Side-chain changes in an antibody Fv directed at a Dickeya XRE-family transcriptional regulator

The target was an XRE-family transcriptional regulator from Dickeya: MQTEEQRRAFGQRLKALRNQQRRTQKDIAARIGVQLSQYNKYESGMHIPPADKLIQLSELFSTTIDHLLRGSHDELAPISNTRLMERFKALAQCLPEEQETVIKLIDAVVVKHRVESAMRPIDQEKDN

The starting binder was an antibody Fv: VH: QVQLVQSGAEVKKPGASVKVSCKGSGYTFTRYDIHWVRQAPGQRLEWIGEIDTYYGATRYNQKFKGRVTLTVDISASTAYMELSSLRSEDTAVYYCARNEYSENYDFIWGQGTLVTVSS VL: DVVMTQSPLSLPVTPGEPASISCRSSQSHVDPDVEIEVNWYLQKPGQSPQLLIYGDSNRYSGVPDRFSGSGSGTDFTLKISRVEAEDVGVYYCMQDIIPPATFGQGTKVEIK

A model of the two together, with the target as the first chain:
């Protein structure tokens, strides 16, 4: 994050993430406890937030600090669900065949969700 | 005591350059941006630009871009503003000011430096 | 550039009475989600400017509570609940959200 280009790219990623949540800069600034003028400088690339603010932003936007600072060419969607993340970490220790089975289940669930969303919302019973 | 002490008044001819210094004391220099603002006689305050004292990143008022250069010397806790190709309308009091770039809004001004440009 | 317009430009006051200075910005947003905030400075005679209010309504450390700021959108106000003789000088509003940072014309407050 030493070059002007790298700082500008960081600021653009912050702006994109904030826009995805449809929040104002003032709202984000309030949530992480900084002045609006300071948050504005993060998005313009004038400043890089200190470590504690990077942590807060990563949590707020459901992403990693690595993604905020560096981006990625082959990024996965951020995973904010802690229970889900823990299961994925455990799955990494399983046999390749077991991992493949779970991948097929994930694909099936994602396809089902997309079909239901494209047709109309379907209320699910909350049995979680 | 937090202080920003600027260099003394300067008299310059059109076409010359001026370099104004701004020394910070009584605080951690790299925790604060340095802004530069001028006030010509009878005119409103006019923002020139700012510099991040840690990374050296700058933002300039486009009106001055190409003529103004902001720099810092961290070891001397000193910021500099150099304005080139001076014109008579550049006659003004030039201020530096600090603002914390983290969580607070802590904007403190130097005493000002009169720059007079006369033929 | 965001133009900041102050009213009035000259404000004679009687000590002990309230005073109000208004500041209007030429725009309230850069994008729909980047809003302007206003800061207020006082430049006493022969002195450099000093911060009074930041982020529309927050008093800077050491500023008396007779000073208050308010506003939103394009309309912002500085109020002095009871003017004192030491409050004379030129008051400036300023925005630093949309580069370049810009100041109002100033409001000269003097004892009448």
């Amino acid at each position: 994050m030493q070059t002007e280009e790298q700082r500008r790219a960081f600021g653009q990623r912050l702006k994109a993430l904030r826009n995805q949540q449809r929040r104002t800069q003032k709202d984000i600034a309030a949530r992480i406890g900084v002045q609006l003028s300071q948050y504005n400088k993060y998005e313009s690339g004038m400043h890089i937030p200190p470590a504690d603010k990077l942590i807060q932003l990563s949590e707020l936007f459901s992403t990693t600090i690595d993604h905020l600072l560096r981006g990625s060419h082959d990024e996965l969607a951020p995973i904010s669900n802690t229970r889900l993340m823990e299961r994925f970490k455990a799955l990494a220790q399983c046999l390749p065949e077991e991992q493949e089975t779970v991948i097929k289940l994930i694909d099936a669930v994602v396809v089902k969700h997309r079909v239901e969303s494209a047709m109309r919302p379907i209320d699910q019973e909350k049995d979680n | 005591q937090v202080q920003l002490v600027q260099s003394g008044a300067e008299v310059k001819k059109p076409g010359a350059s001026v370099k104004v210094s701004c020394k910070g004391s009584g605080y951690t220099f790299t925790r604060y941006d340095i802004h530069w603002v001028r006030q010509a006689p009878g005119q409103r305050l006019e923002w020139i630009g700012e510099i991040d004292t840690y990374y050296g990143a700058t933002r300039y008022n486009q009106k001055f871009k190409g003529r103004v250069t902001l720099t810092v010397d961290i070891s001397a806790s000193t910021a500099y503003m150099e304005l080139s190709s001076l014109r008579s309308e550049d006659t003004a009091v030039y201020y530096c000011a600090r603002n914390e770039y983290s969580e607070n809004y802590d904007f403190i001004w130097g005493q000002g430096t009169l720059v007079t440009v006369s033929s | 550039d965001v133009v900041m317009t102050q009213s009035p430009l000259s404000l004679p006051v009687t000590p002990g009475e309230p005073a109000s200075i208004s500041c209007r910005s030429s725009q309230s947003h850069v994008d729909p989600d980047v809003e302007i905030e206003v800061n207020w400075y006082l430049q006493k005679p022969g002195q450099s400017p000093q911060l009074l209010i930041y982020g529309d309504s927050n008093r800077y450390s050491g500023v008396p509570d007779r000073f208050s700021g308010s506003g939103s959108g394009t309309d912002f106000t500085l109020k002095i609940s009871r003017v004192e003789a030491e409050d004379v000088g030129v008051y400036y509003c300023m925005q630093d959200i949309i580069p370049p940072a810009t100041f109002g014309q100033g409001t000269k407050v003097e004892i009448k």

The site was largely helical and rich in basic residues. Heavy-chain Asp33 and Glu50 formed salt bridges with target Lys41, beside a target loop carrying Met46 and His47. The light chain met target Lys15, Arg18, Gln25 and the stretch from Gln35 to Ser37. Numbering is sequential along each chain and follows no antibody scheme. All structures and binding effects described here were inferred by computation, not observed.

In the first round, heavy-chain Asp33Glu/Asp52Glu was predicted to be on par with the starting design, which remained the current lead. Heavy-chain Glu33 kept its bonds to target Lys41 and His47 and reached target Gln38, but heavy-chain Glu52 and Tyr101 each lost a hydrogen bond. The longer acids apparently traded contacts without net gain.

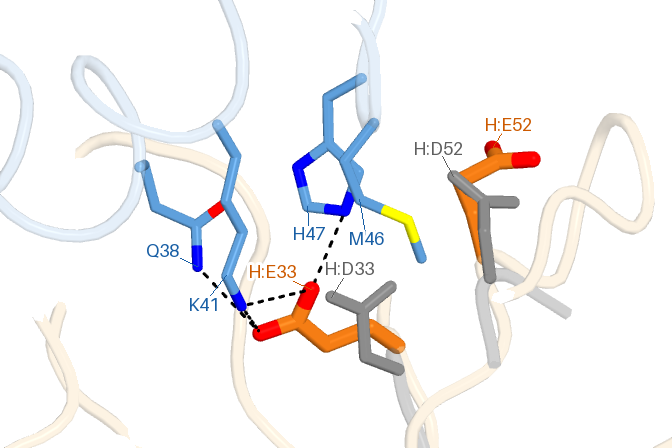
Heavy-chain Asp33Glu/Asp52Glu, with old side chains in gray, new ones in orange, and target Gln38, Lys41, Met46 and His47 in blue. In every panel, a dashed line is a polar contact in that particular model; the text follows the consensus of the predictions, so the two can differ.

In round two, heavy-chain Tyr55Thr/Arg59Asp with light-chain Glu35Tyr sharply lowered predicted binding. Heavy-chain Arg59 had rested against target Met46, close to the like charge of target Lys41, so an acid might have seemed suitable. The variant could not be placed reliably on the target, however, leaving no new contacts to explain the loss.

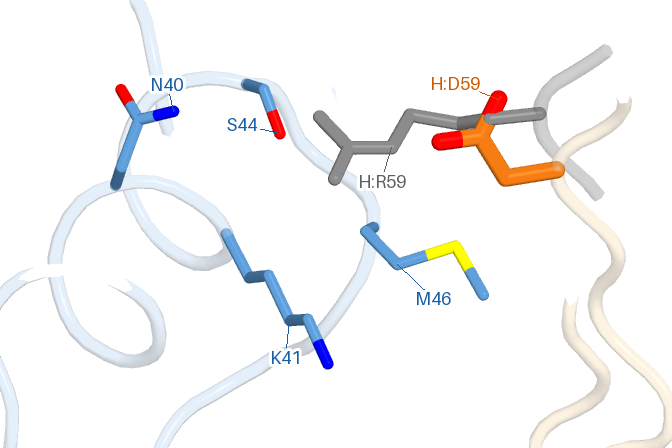
Heavy-chain Arg59Asp beside target Asn40, Lys41, Ser44 and Met46.

Round three modelled heavy-chain Asn99Glu/Ser102Gly, which appeared to leave binding essentially unaffected. The glutamate added a salt bridge to target Lys41, while the glycine made no lasting contact and heavy-chain Tyr101 lost its backbone hydrogen bond to target Gln38. Greater loop flexibility may have offset the new charge pair. Neither change was retained.

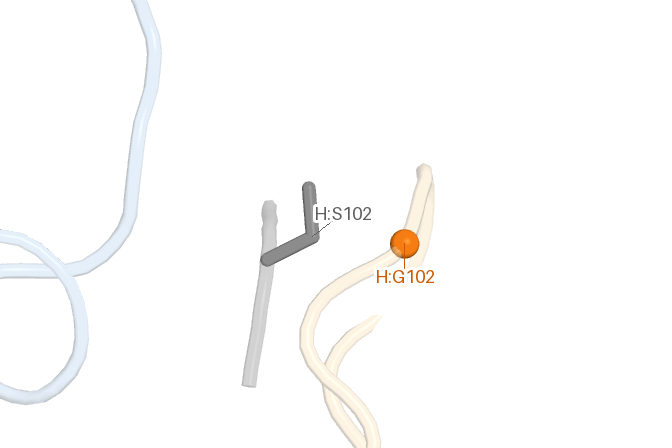
Heavy-chain Ser102Gly, with the old binder laid onto the new pose and no target residue near enough to draw.

In round four, heavy-chain Asn99Glu with light-chain Asp33Lys/Pro99Val appeared beneficial to predicted binding, and the variant became the current lead. The glutamate again paired with target Lys41. Light-chain residue 33 gave up its salt bridge to target Arg18 and lay along target Arg22, Arg23 and Thr24, keeping its backbone hydrogen bond to target Gln25. Lysine's long aliphatic stem may have suited this loop despite the nearby positive charges. The valine made no steady contact, and heavy-chain Arg59 gained a hydrogen bond to target Asn40. No single change could be credited.

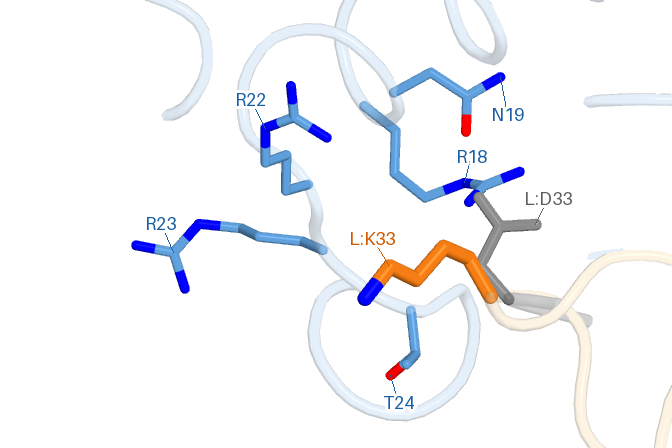
Light-chain Asp33Lys beside target Arg18, Asn19, Arg22, Arg23 and Thr24.

Light-chain Ile36Asp/Glu37Phe, in round five, was expected to give a poorer binder than the current lead. Both new side chains touched target Leu36, but light-chain Lys33 lost its contact with target Thr24 and its backbone bond to target Gln25. The added packing may have unseated the neighbouring part of the binder loop.

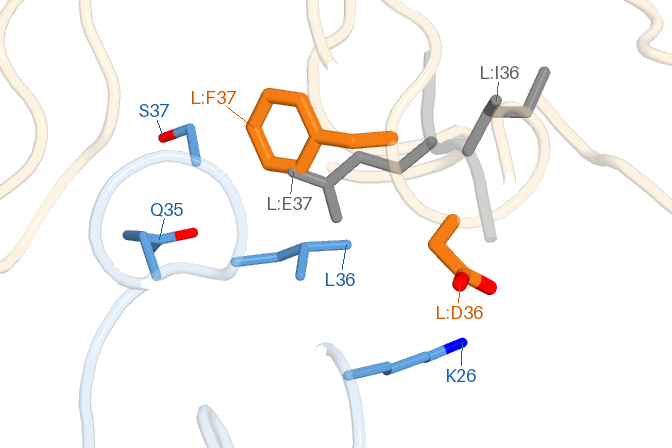
Light-chain Ile36Asp/Glu37Phe with target Lys26, Gln35, Leu36 and Ser37.

In round six, heavy-chain Arg59Ser/Tyr105Arg lowered computed binding. The short serine lost the hydrogen bond to target Asn40 and only grazed target Met46. The new arginine bonded to target Ser37, which apparently did not compensate, and it brought positive charge to another part of a basic surface.

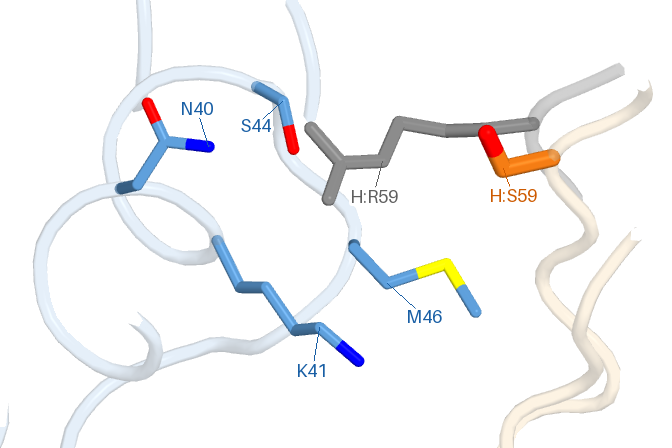
Heavy-chain Arg59Ser near target Asn40, Lys41, Ser44 and Met46.

Round seven modelled heavy-chain Tyr55Trp/Arg59Trp with light-chain Lys33Gln, which appeared to impair binding severely. Heavy-chain residue 55 left target Arg7 and Ile48 for target Met1, and heavy-chain residue 59 no longer bonded to target Asn40. The glutamine exchanged packing along the target loop for a hydrogen bond to target Arg18. Heavy-chain Glu99 also lost its salt bridge, suggesting that the bulky rings had shifted the interface.

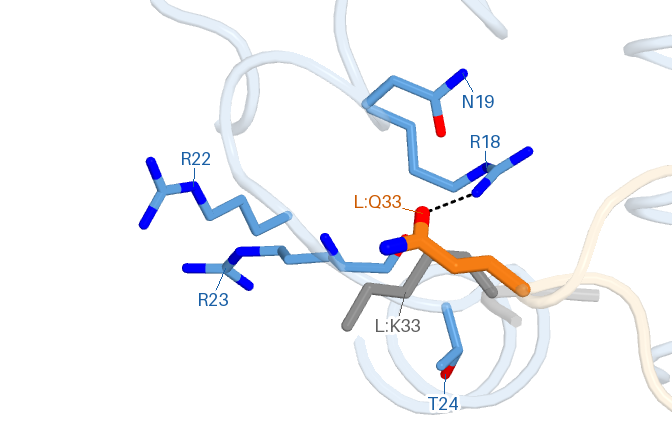
Light-chain Lys33Gln with target Arg18, Asn19, Arg22, Arg23 and Thr24.

In round eight, heavy-chain Asp33Tyr/Ile51Gln appeared beneficial to modelled binding, and both changes passed into the current lead. The tyrosine surrendered a salt bridge but hydrogen-bonded to target Gln38 and spread across target Lys41, Met46 and His47. Broad packing plausibly made up for the charge pair, although the glutamine, still at the margin of target Met46, could have contributed indirectly.

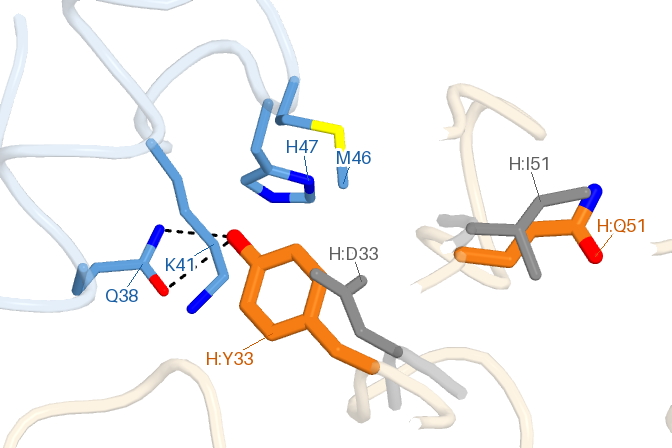
Heavy-chain Asp33Tyr/Ile51Gln beside target Gln38, Lys41, Met46 and His47.

Heavy-chain Tyr33Asp/Asp52Ser, in round nine, was predicted to be on par with the current lead and was not kept. The aspartate recovered its bonds to target Lys41 and His47, whereas the serine scarcely reached that histidine. Charge pairing and aromatic packing both seemed workable at heavy-chain position 33.

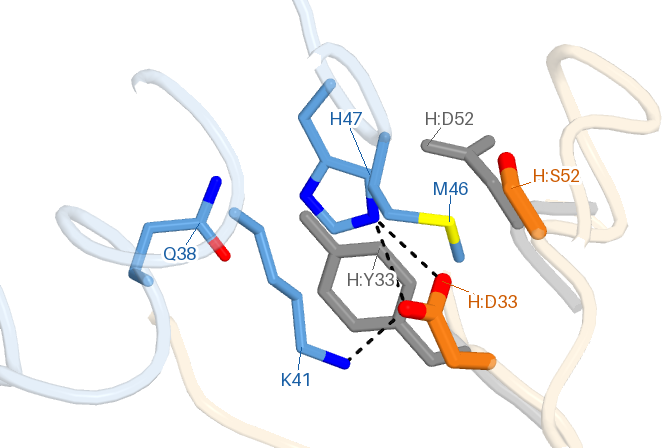
Heavy-chain Tyr33Asp/Asp52Ser with target Gln38, Lys41, Met46 and His47.

In round ten, heavy-chain Tyr33Ala/Tyr54Leu/Glu103Thr greatly reduced predicted binding. Alanine offered target Lys41 neither a ring nor a charge, leucine lost the contact with target Met1, and threonine lacked the backbone hydrogen bond to target Gln35. The three losses could not be weighed separately.

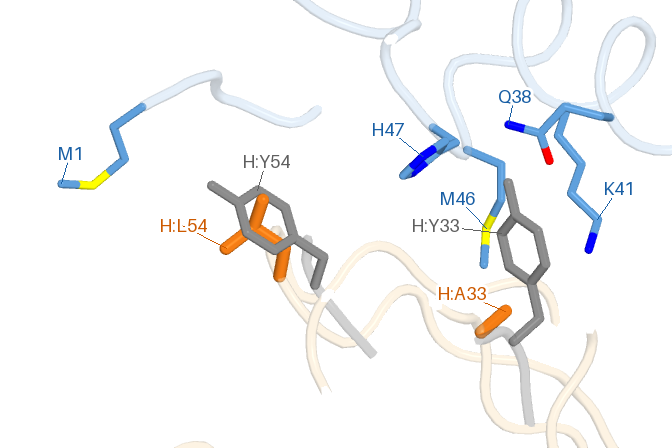
Heavy-chain Tyr33Ala/Tyr54Leu near target Met1, Gln38, Lys41, Met46 and His47.

Round eleven modelled heavy-chain Tyr33Asp/Asp52Ser with light-chain Ile97Asn, which appeared to impair binding. Because the heavy-chain pair had been neutral in round nine, the loss pointed to the light-chain change. Isoleucine had covered target Leu36 and Ser37, whereas asparagine kept only the first contact and added a backbone hydrogen bond to target Asn40. This patch seemed to prefer a nonpolar partner.

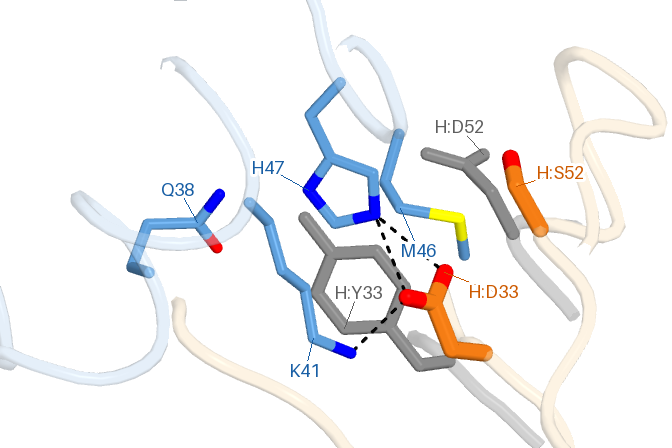
Heavy-chain Tyr33Asp/Asp52Ser beside target Gln38, Lys41, Met46 and His47.

In round twelve, heavy-chain Tyr33Asp with light-chain Lys33Asp appeared detrimental to computed binding. Both original salt bridges returned, but the light-chain aspartate no longer lay against target Arg23 and Thr24. Since the heavy-chain reversion had been tolerated in round nine, losing the lysine was the likelier cause.

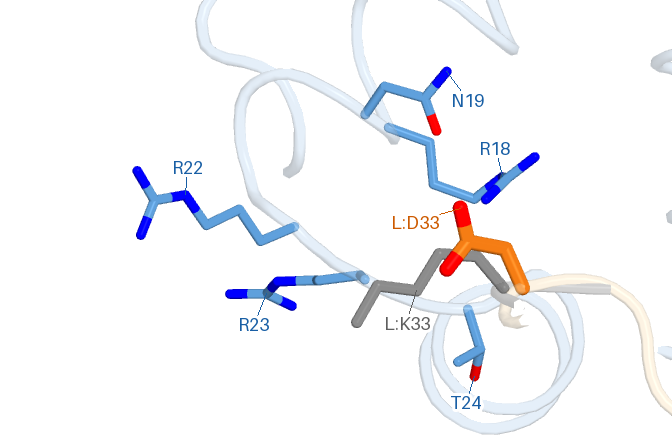
Light-chain Lys33Asp with target Arg18, Asn19, Arg22, Arg23 and Thr24.

Heavy-chain Tyr33Asp/Glu103Asp with light-chain Lys33Asp, in round thirteen, was expected to bind less well than the current lead. The shortened heavy-chain residue 103 lost its bond to target Gln35. Light-chain Asp33 paired with target Arg18 and touched target Thr24 but missed target Arg23, again suggesting that reach mattered more there than charge complementarity.

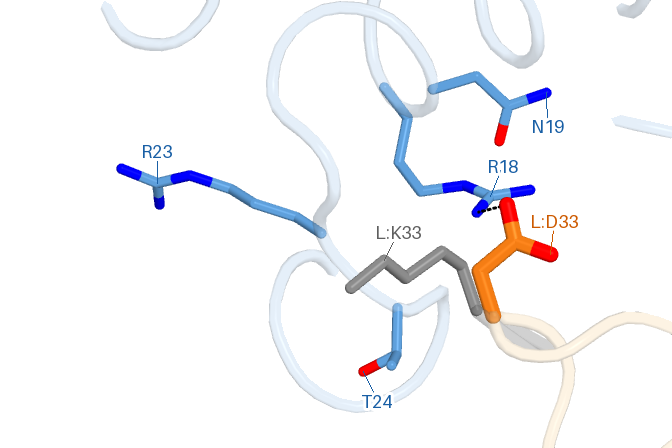
Light-chain Lys33Asp near target Arg18, Asn19, Arg23 and Thr24, with the old binder laid onto the new pose.

In round fourteen, heavy-chain Tyr55Phe/Arg59Gly/Ser102Pro lowered predicted binding steeply. No dependable arrangement of the complex emerged, so the cause remained uncertain. The changes removed a hydroxyl from the ring that lay against target Arg7 and Ile48, and deleted the side chain that had reached target Asn40 and Met46. Glycine and proline may also have altered the binder's backbone.

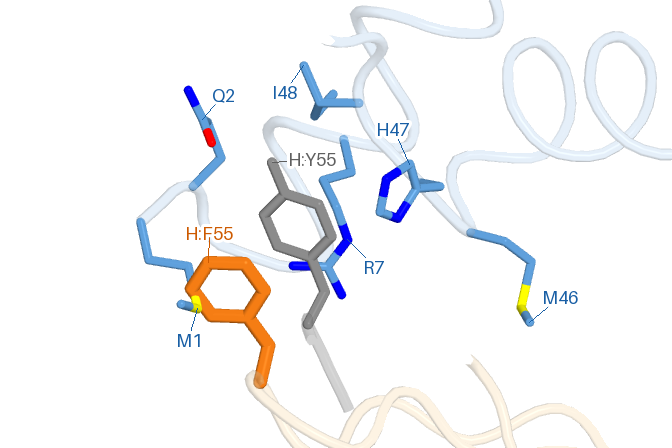
Heavy-chain Tyr55Phe near target Met1, Arg7, His47 and Ile48, with the variant laid onto the earlier design's pose.

Round fifteen modelled heavy-chain Phe29Ser/Tyr33Asp with light-chain Asp96Glu, which appeared to enhance binding and became the current lead. The longer light-chain acid settled against target Ser37 and formed a salt bridge with target Lys41, as did the restored heavy-chain aspartate. Fuller pairing of that lysine was a plausible explanation, although the serine, which had no persistent target contact, might have acted through loop shape.

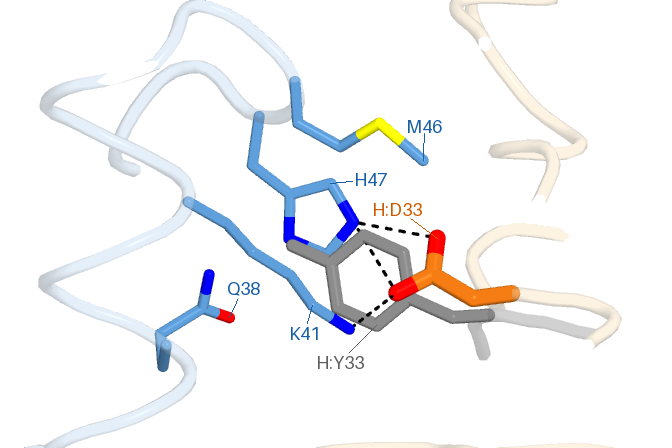
Heavy-chain Tyr33Asp beside target Gln38, Lys41, Met46 and His47.

This design was the best overall and was predicted to bind far better than the start, with a confidently modelled interface. It carried heavy-chain Phe29Ser/Ile51Gln/Asn99Glu and light-chain Asp33Lys/Asp96Glu/Pro99Val: VH: QVQLVQSGAEVKKPGASVKVSCKGSGYTSTRYDIHWVRQAPGQRLEWIGEQDTYYGATRYNQKFKGRVTLTVDISASTAYMELSSLRSEDTAVYYCAREEYSENYDFIWGQGTLVTVSS VL: DVVMTQSPLSLPVTPGEPASISCRSSQSHVDPKVEIEVNWYLQKPGQSPQLLIYGDSNRYSGVPDRFSGSGSGTDFTLKISRVEAEDVGVYYCMQEIIVPATFGQGTKVEIK

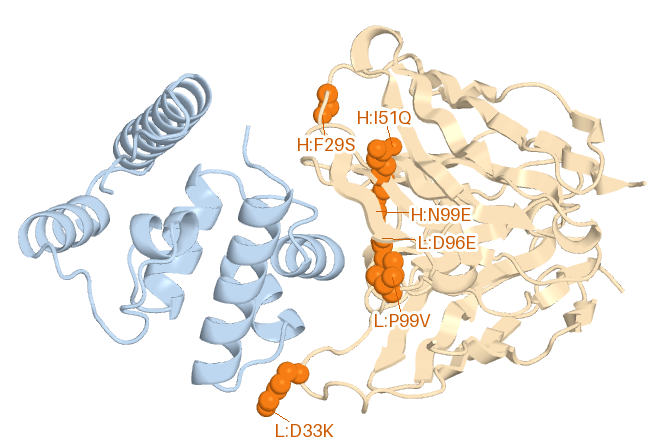
The final complex, with the target in pale blue, the binder in pale orange, and side chains that differ from the start as orange spheres.

Taken together, the predictions favored a binder that surrounded target Lys41 with acids, at heavy-chain positions 33, 50 and 99 and light-chain position 96, with heavy-chain Tyr101 packed alongside. Tyrosine also served at heavy-chain position 33, whereas the variant with alanine fared badly. On the light chain, they favored nonpolar Ile97 against target Leu36 and Ser37, and a long Lys33 beside target Arg22 to Thr24, with its backbone bonded to target Gln25.

The predictions also favored keeping heavy-chain Tyr55, Arg59 and Glu103, since every variant that replaced one did worse, although none was changed alone. The changes to avoid were therefore shortening those side chains, crowding heavy-chain positions 55 and 59 with tryptophan, disturbing light-chain positions 36 and 37 together, and giving up packing at light-chain position 33 for an acid simply because the nearby target surface was basic.